The target is a DUF4248 domain-containing protein from Parabacteroides.

Target sequence: MEETRNYTRVWAFYELALCYFPESTPKVASEKLRRWINESGNLKDKLLALDWKPGKKLLTPRQSTCIFDHLGEP

Starting nanobody, numbered sequentially along the chain: QVQLVESGGGLVQPGGSLRLSCAASGFTLRNYNVNWYRQVPGQGLEWVTSINYRGSTWYADSVKGRFTVSRDNPKSTVSLQMNSLKPEDTGVYYCMARNVRSPDDKHWGQGTQVTVSS

Structure prediction before any mutation:
């Protein structure tokens, strides 16, 4: 588990989700994070503008940073 | 007892201002993202603005430039300054706090009525 302050990198979507939902399985954590993104104001729209595709397994550094800026660091 | 309570609503004329408050008791807002929604008569719940635990803000297009959200972590409050109010801003305003470290942990306030009319 990474505890550094450097969150600007490529993330697997499930990896990032597990940081927010550590007691969940990767599948459940990913489902919860997708729901949270959909429920967070204009976050989904901002991610789509950064070429995010729902269901993609990897997040670019810009996409992961966008998530951290809106939701906060786990 | 854990509570999130909105206040500051009222009746105001078009072009007027109101300042809403969302206060936490029994917990602190330090690790919480706070969202404002409104229930407009005859419509569903509409997202208005958000402020994350680090103080970054986002606004719906319909309120951008007129509303300002801010937080005061020592006082466990979030404020919504609403300027240049329009009749379409009428509704019940709710705040919701979501714990960043446990995002299934959400608290809703009871709502405060804002009425903008002549």
């Amino acid at each position: 588990m990474e505890e550094t302050r450097n969150y600007t990198r490529v993330w697997a979507f499930y990896e990032l989700a597990l940081c927010y939902f550590p007691e969940s399985t990767p599948k459940v954590a990913s489902e919860k994070l997708r729901r949270w993104i959909n429920e967070s104001g204009n976050l989904k729209d901002k991610l789509l503008a950064l070429d995010w595709k729902p269901g993609k397994k990897l997040l670019t550094p810009r996409q992961s940073t966008c998530i951290f800026d809106h939701l906060g660091e786990p | 007892q854990v509570q999130l309570v909105e206040s500051g609503g009222g009746l105001v004329q078009p072009g007027g201002s109101l300042r809403l408050s969302c206060a936490a008791s029994g917990f602190t807002l330090r690790n919480y993202n706070v969202n404002w929604y409104r229930q407009v008569p005859g419509q569903g719940l509409e997202w208005v603005t958000s402020i994350n635990y680090r103080g970054s803000t986002w606004y719906a297009d319909s309120v951008k430039g007129r509303f300002t959200v801010s937080r005061d972590n020592p006082k466990s409050t979030v404020s919504l300054q609403m300027n240049s109010l329009k009749p379409e801003d009428t509704g019940v305003y709710y705040c919701m706090a979501r714990n960043v470290r446990s995002p299934d942990d959400k608290h809703w306030g009871q709502g405060t009525q804002v009425t903008v009319s002549s």

All structures and outcomes here are computed predictions, and none has been confirmed by experiment.

What does S56N/W58Y/P103V, spanning the binder's CDR2 and CDR3, do to the starting design? Predicted binding is reduced. Originally, binder Trp58 lies against target Lys46, Asp69 and His70 and hydrogen bonds to His70, Pro103 rests on target Phe21 and Trp36, and Ser56 has no stable contact. The variant cannot be placed reliably, and no single replacement can be blamed.

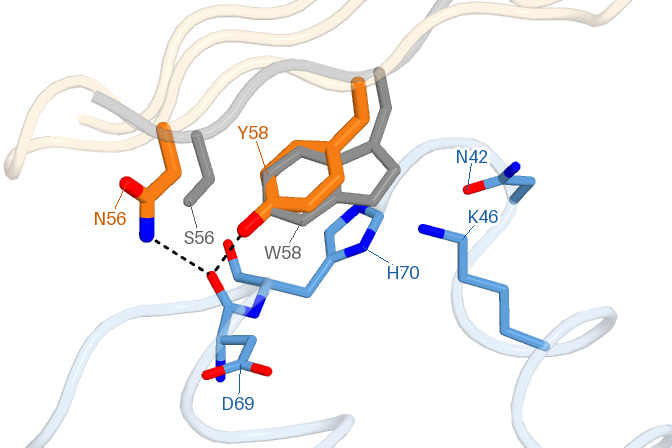
W58Y and S56N near target Asn42, Lys46, Asp69 and His70, with old side chains gray, new ones orange and target residues blue. These views use one predicted model apiece and draw its polar contacts as dashes; the text follows the consensus of the predictions, so the two can differ.

How does N52H in CDR2 fare? It comes out behind the starting design in the prediction. Binder Asn52 hydrogen bonds to the backbone of target Asp69. A bulkier ring may be unable to reproduce that bond, although the variant's own contacts are uncertain.

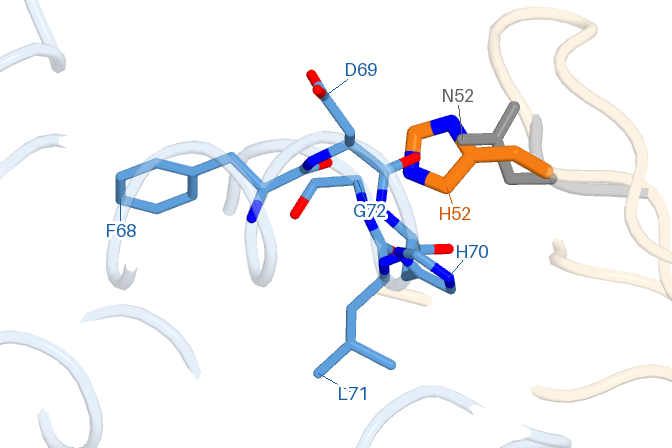
N52H laid onto the earlier design's pose, beside target residues Phe68 to Gly72.

What follows from lengthening a CDR1 amide with N33Q? The variant is predicted to bind more weakly. Binder Asn33 hydrogen bonds to the backbone of target His70 and Leu71. Glutamine offers the same group one carbon farther out but yields no dependable pose, suggesting that reach matters here.

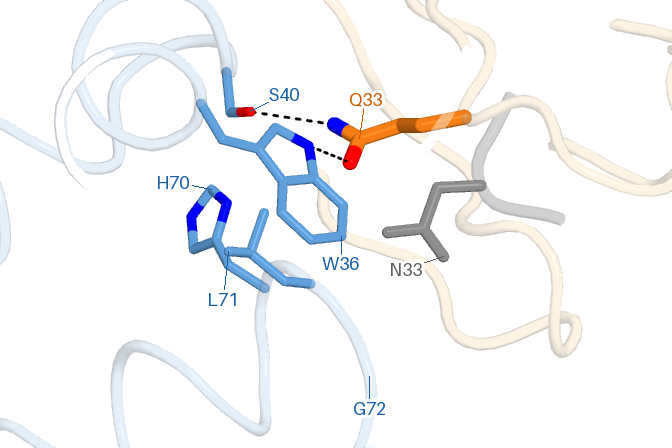
N33Q with target Trp36, Ser40, His70 and Leu71.

What happens when R101W puts an aromatic ring in CDR3? The modelled interface deteriorates. Binder Arg101 only grazes target Pro74, and the tryptophan variant has no settled placement, so the contacts do not explain the loss.

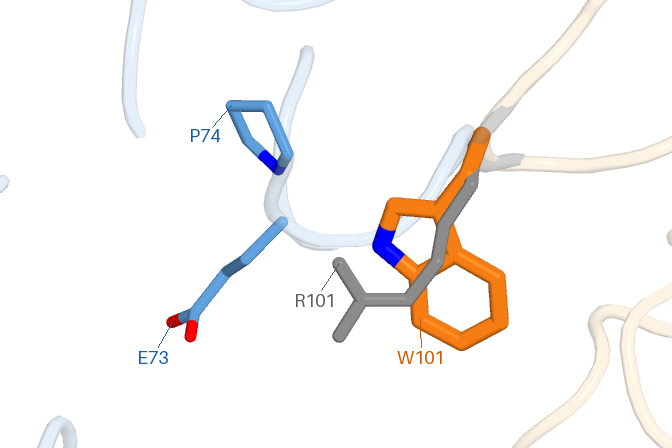
R101W beside target Glu73 and Pro74.

How does N52T/Y59Q/R98I, across CDR2 and CDR3, compare with the start? Predicted binding is reduced, leaving the starting design as the running best. This step replaces Asn52, which bonds to the target backbone, Tyr59, which brushes target Asn42, and Arg98, which lies on target Trp36 and forms a salt bridge with Glu39. The new contacts are uncertain, and the effects cannot be separated.

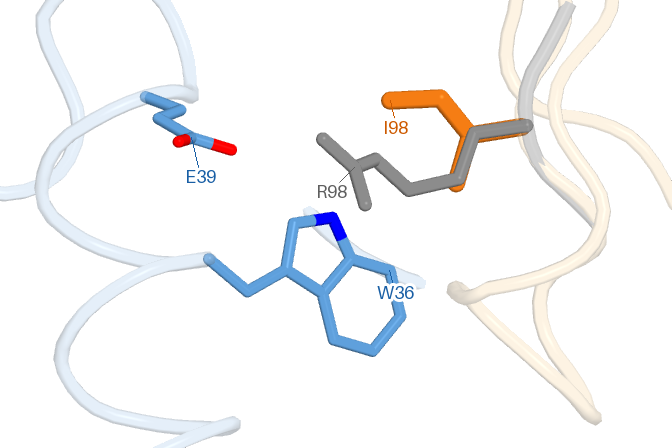
R98I laid onto the earlier design's pose, with target Trp36 and Glu39.

What comes of W58S/Y59F/P103V in the same loops? The modelled interface improves, and this becomes the running best. Ser58 gives up the tryptophan's packing but still hydrogen bonds to target His70, Phe59 remains marginal, and Val103 reaches target Lys32 as well as Phe21 and Trp36. Elsewhere, binder Asn52 takes over from Asn33 in bonding to the target's His70 backbone, Arg54 gains a bond to its Glu73 backbone, and Asp104 loses its salt bridge to target Lys32. This step alone cannot assign the credit.

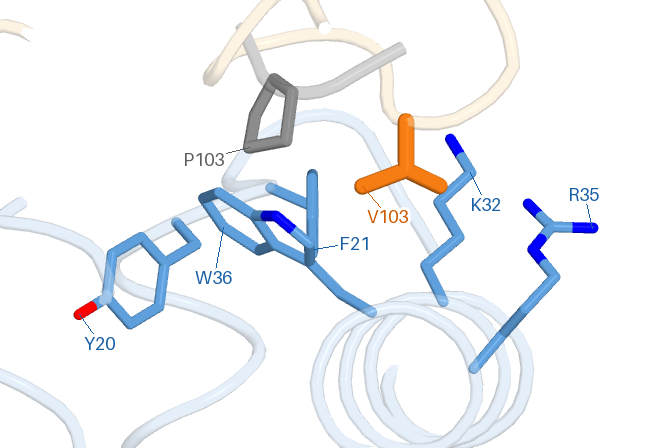
P103V among target Tyr20, Phe21, Lys32, Arg35 and Trp36.

Where does R54F in CDR2 leave this new design? It falls far behind in the prediction. Binder Arg54 lies along target Glu73 and hydrogen bonds to its backbone. Phenylalanine's side chain has neither hydrogen bond donors nor a positive charge, which may be why no reliable pose emerges.

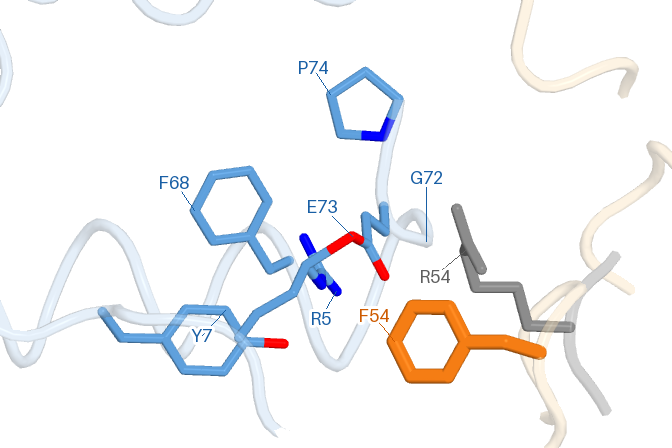
R54F with target Phe68, Gly72, Glu73 and Pro74.

What is the effect of adding a negative charge to CDR2 with S58D? The design is predicted to bind more tightly, and the replacement is carried forward. Asp58 trades serine's bond to target His70 for a hydrogen bond to Asn42 and a salt bridge with Lys46, a charge pairing that plausibly drives the gain. Binder Tyr37 and Arg54 also gain bonds to the target backbone at Gly41 and Pro74, respectively, while binder Lys106 pairs with target Glu39.

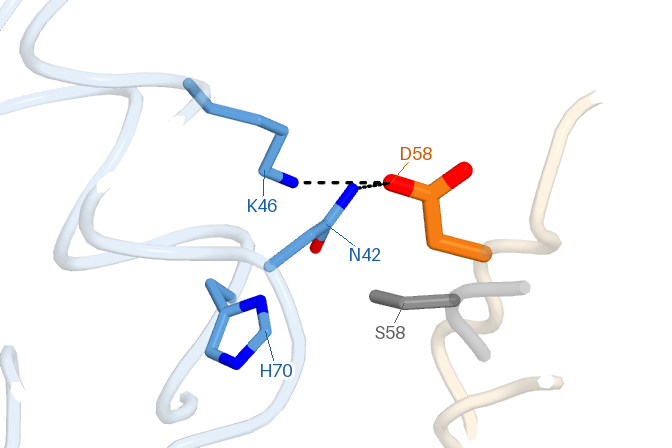
S58D beside target Asn42, Lys46 and His70.

How does CDR2 respond to Y53P? Predicted binding is sharply reduced. Binder Tyr53 covers target Gly72 and hydrogen bonds to the backbone of Glu73. Proline removes the aromatic side chain and constrains the loop, and either could matter, since the variant cannot be positioned with confidence.

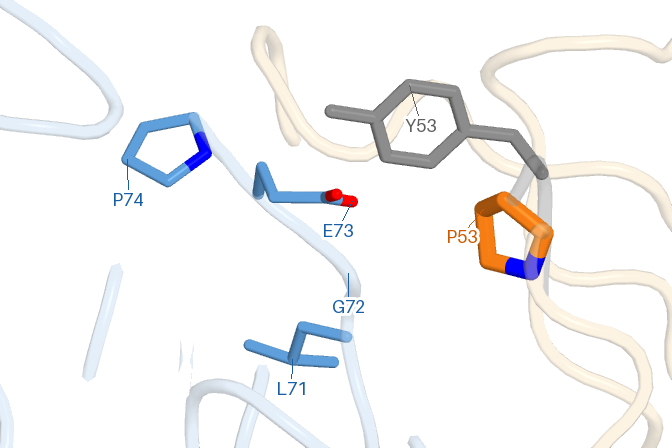
Y53P near target residues Leu71 to Pro74.

What happens when V103P returns the original proline to CDR3? The modelled interface deteriorates greatly. Proline still rests on target Phe21 and Trp36 but lacks valine's contact with Lys32. Binder Asn52 also loses its bond to the target's His70 backbone, and binder Arg54 leaves target Gly72. Binder Arg98 no longer sits near the like charge of target Arg35, but that relief evidently does not compensate. This step isolates one of the three replacements adopted together earlier, and suggests that valine contributed to their gain, perhaps through broader packing or a less constrained loop.

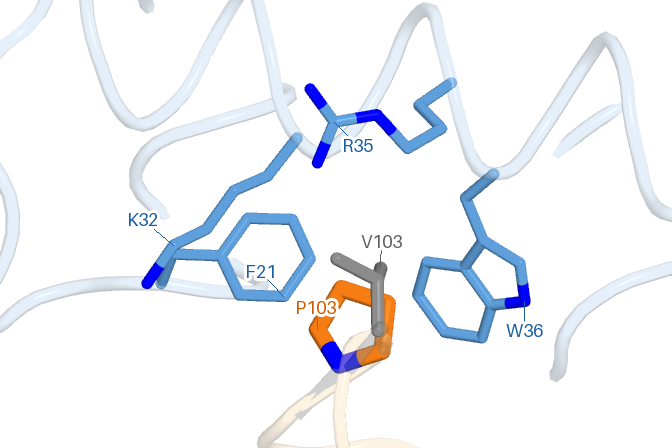
V103P with target Phe21, Lys32, Arg35 and Trp36.

What about a flexible side chain in CDR2, with Y53M? The variant is predicted to bind much more weakly than the running best. Methionine is free of proline's backbone constraint yet also gives no trustworthy pose. Together, the two replacements at position 53 suggest that tyrosine's flat ring and hydrogen bonding suit the target's Gly72 and Glu73, where the lack of a side chain on glycine can let a ring lie close to the backbone.

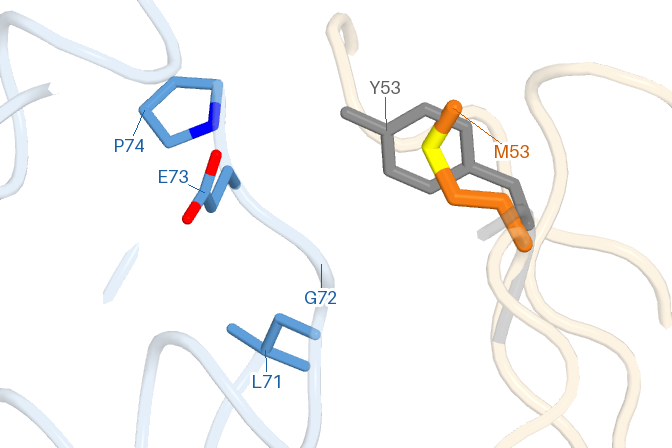
Y53M near target residues Leu71 to Pro74.

How does R54L, an aliphatic replacement at the neighboring position, turn out? Predicted binding is reduced. Leu54 keeps arginine's contact with target Gly72, but loses the packing against Glu73 and the hydrogen bonds to the backbone of Glu73 and Pro74. Since phenylalanine also does poorly here, nonpolar bulk seems an inadequate substitute for a long side chain that can donate hydrogen bonds to the end of the target chain.

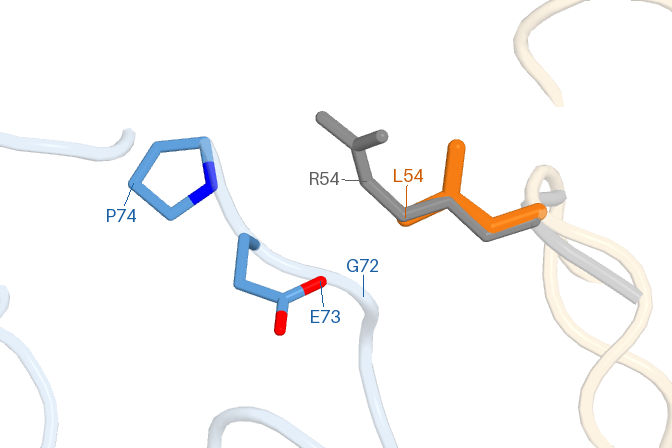
R54L beside target Gly72, Glu73 and Pro74.

What does one more carbon in CDR3 do, with V100L? It comes out far behind in the prediction. In the running best, binder Val100 lies against target Trp36, and leucine touches both Trp36 and Tyr20. Meanwhile, binder Lys106 comes close to the like charge of target Arg35, and binder Arg54 loses its bond to the target's Pro74 backbone. The larger side chain may shift the fit enough that the costs elsewhere outweigh the added local contact.

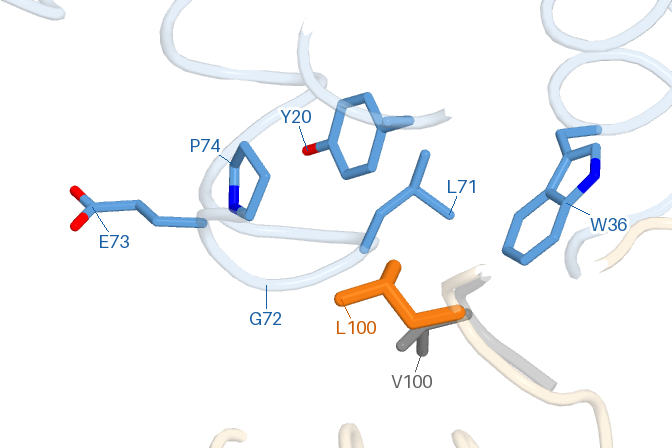
V100L among target Tyr20, Trp36 and Leu71.

What results from exchanging a CDR3 charge for an aromatic ring with R98W? Predicted binding is improved, and Trp98 joins the running best. Arg98 lay against target Trp36 and made a salt bridge with Glu39, but also sat near the positive Arg35. Tryptophan gives up the salt bridge, removes that repulsion and nestles against target Trp36, Ser40 and Leu71, a largely nonpolar patch that probably suits a broad ring. The surroundings adjust too. Binder Asn35 gains a bond to the target's Ser40 backbone, while binder Val100 gains contact with target Tyr20 and exchanges its packing against Trp36 for a hydrogen bond from its own backbone. Binder Tyr37 loses its bond to target Gly41, and binder Val103 its contact with target Phe21.

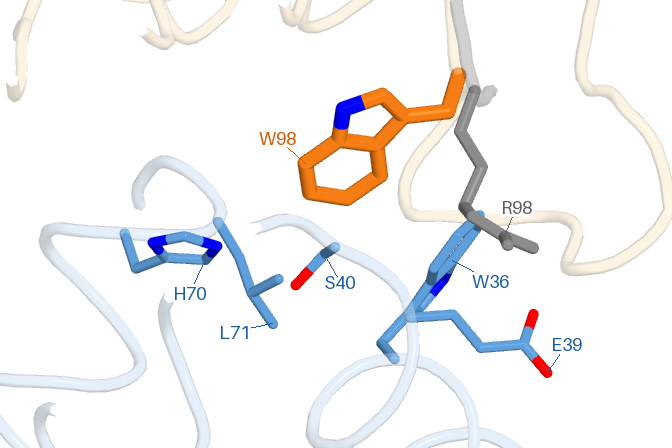
R98W with target Trp36, Glu39, Ser40 and Leu71.

How does the design take V100T, which puts a hydroxyl in place of a methyl? It is predicted to bind far more weakly. Binder Val100 now sits against target Tyr20 and Leu71, with its backbone bonded to Trp36. Threonine has nearly the same shape, yet the variant finds no reliable placement, perhaps because a polar group is costly to bury there. Along with the leucine result, this suggests that both size and nonpolar character matter at position 100.

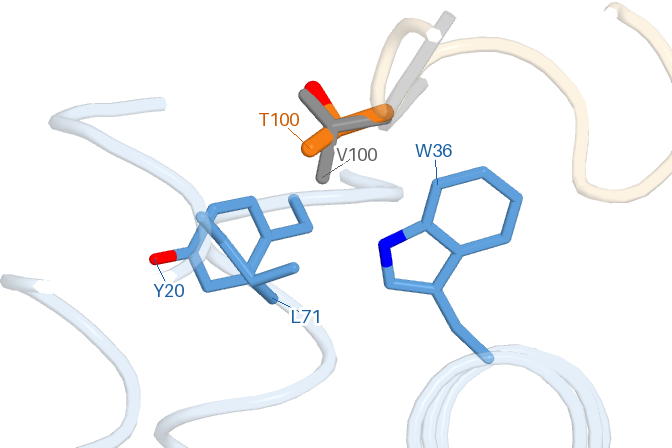
V100T beside target Tyr20, Trp36 and Leu71.

Where does an acidic side chain in CDR3 lead, with V103D? The modelled interface deteriorates severely. Binder Val103 lies against target Lys32, Arg35 and Trp36, and its backbone hydrogen bonds to Arg35. An aspartate might seem a match for those positive neighbors, but the variant's pose is uncertain. A likely reading is that this position meets the tryptophan ring and the hydrocarbon stems of the lysine and arginine, where valine fits better than a charge does.

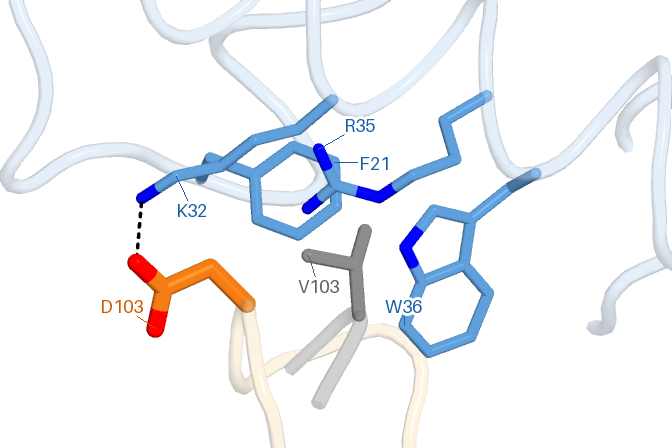
V103D among target Phe21, Lys32, Arg35 and Trp36.

What changes when D58E lengthens the CDR2 acid? The variant comes out behind in the prediction. Glu58 keeps the salt bridge with target Lys46, lies against Lys46 and His70, and hydrogen bonds to His70 in place of Asn42. Binder Arg101 also gains contact with target Tyr20. The contacts do not clearly explain the loss, though the shorter aspartate may benefit from its bond to Asn42 and from having less flexibility to give up.

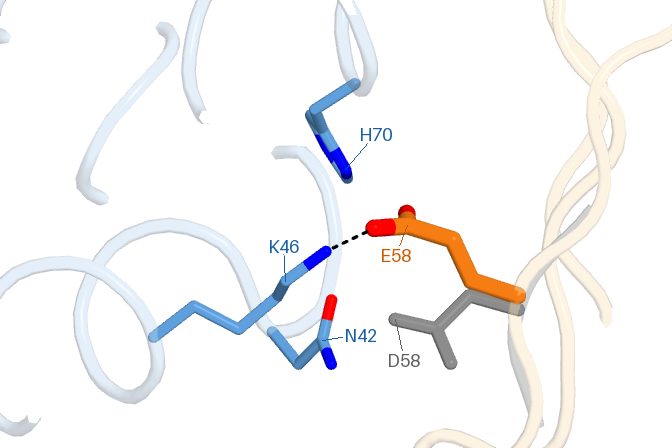
D58E beside target Asn42, Lys46 and His70.

How does S102N in CDR3 compare with the running best? It is predicted to bind more tightly, and the replacement is kept. Serine and asparagine alike only skim target Phe21 and Trp36, so direct contacts do not account for the gain. The neighboring binder Val103 regains its contact with target Phe21, which hints at an indirect effect on the shape of the loop.

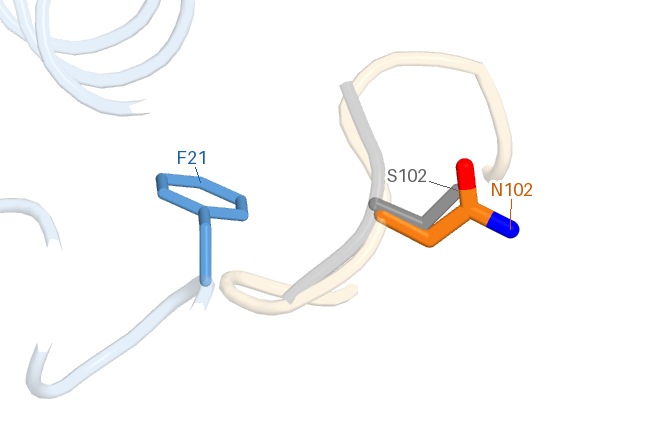
S102N near target Phe21.

The best design overall carries W58D/Y59F/R98W/S102N/P103V relative to the start. It is predicted to bind far more tightly than the starting nanobody, and its interface is modelled with confidence.

Final sequence: QVQLVESGGGLVQPGGSLRLSCAASGFTLRNYNVNWYRQVPGQGLEWVTSINYRGSTDFADSVKGRFTVSRDNPKSTVSLQMNSLKPEDTGVYYCMAWNVRNVDDKHWGQGTQVTVSS

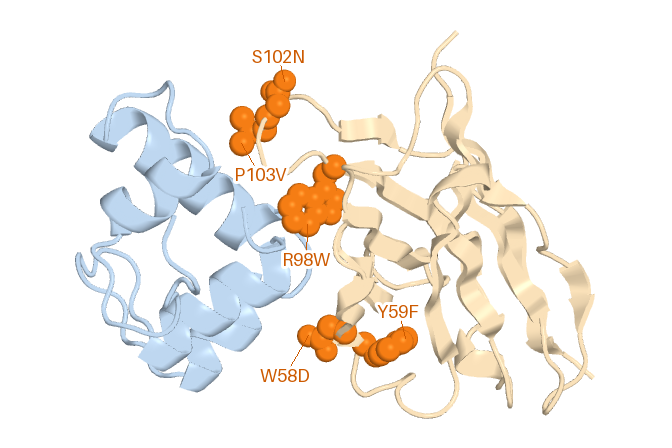
The whole final complex, with the target pale blue, the binder pale orange and the side chains that differ from the start as orange spheres.

Against this target, the predictions favor a binder that hydrogen bonds to the target backbone from Asp69 to Pro74. Binder Asn33 and Asn52 supply short amides, Tyr53 a ring over target Gly72 as well as a bond, and Arg54 a long hydrogen bond donor. At position 58 they favor a short acid that meets target Asn42 and Lys46, while framework Trp47 rests on target Gly41 and Asn42.

In CDR3, the predictions favor closely fitted nonpolar side chains around target Trp36: tryptophan at 98 and valine at both 100 and 103, with asparagine at 102 apparently helping indirectly. Binder Asp104 and Lys106 add salt bridges to target Arg35 and Glu39, respectively, although neither position is varied here. The changes to avoid, by these predictions, are enlarging the amides at 33 and 52, removing the tyrosine at 53, making 54 hydrophobic, lengthening the acid at 58, adding bulk or polarity at 100, placing tryptophan at 101, and putting proline or a negative charge at 103.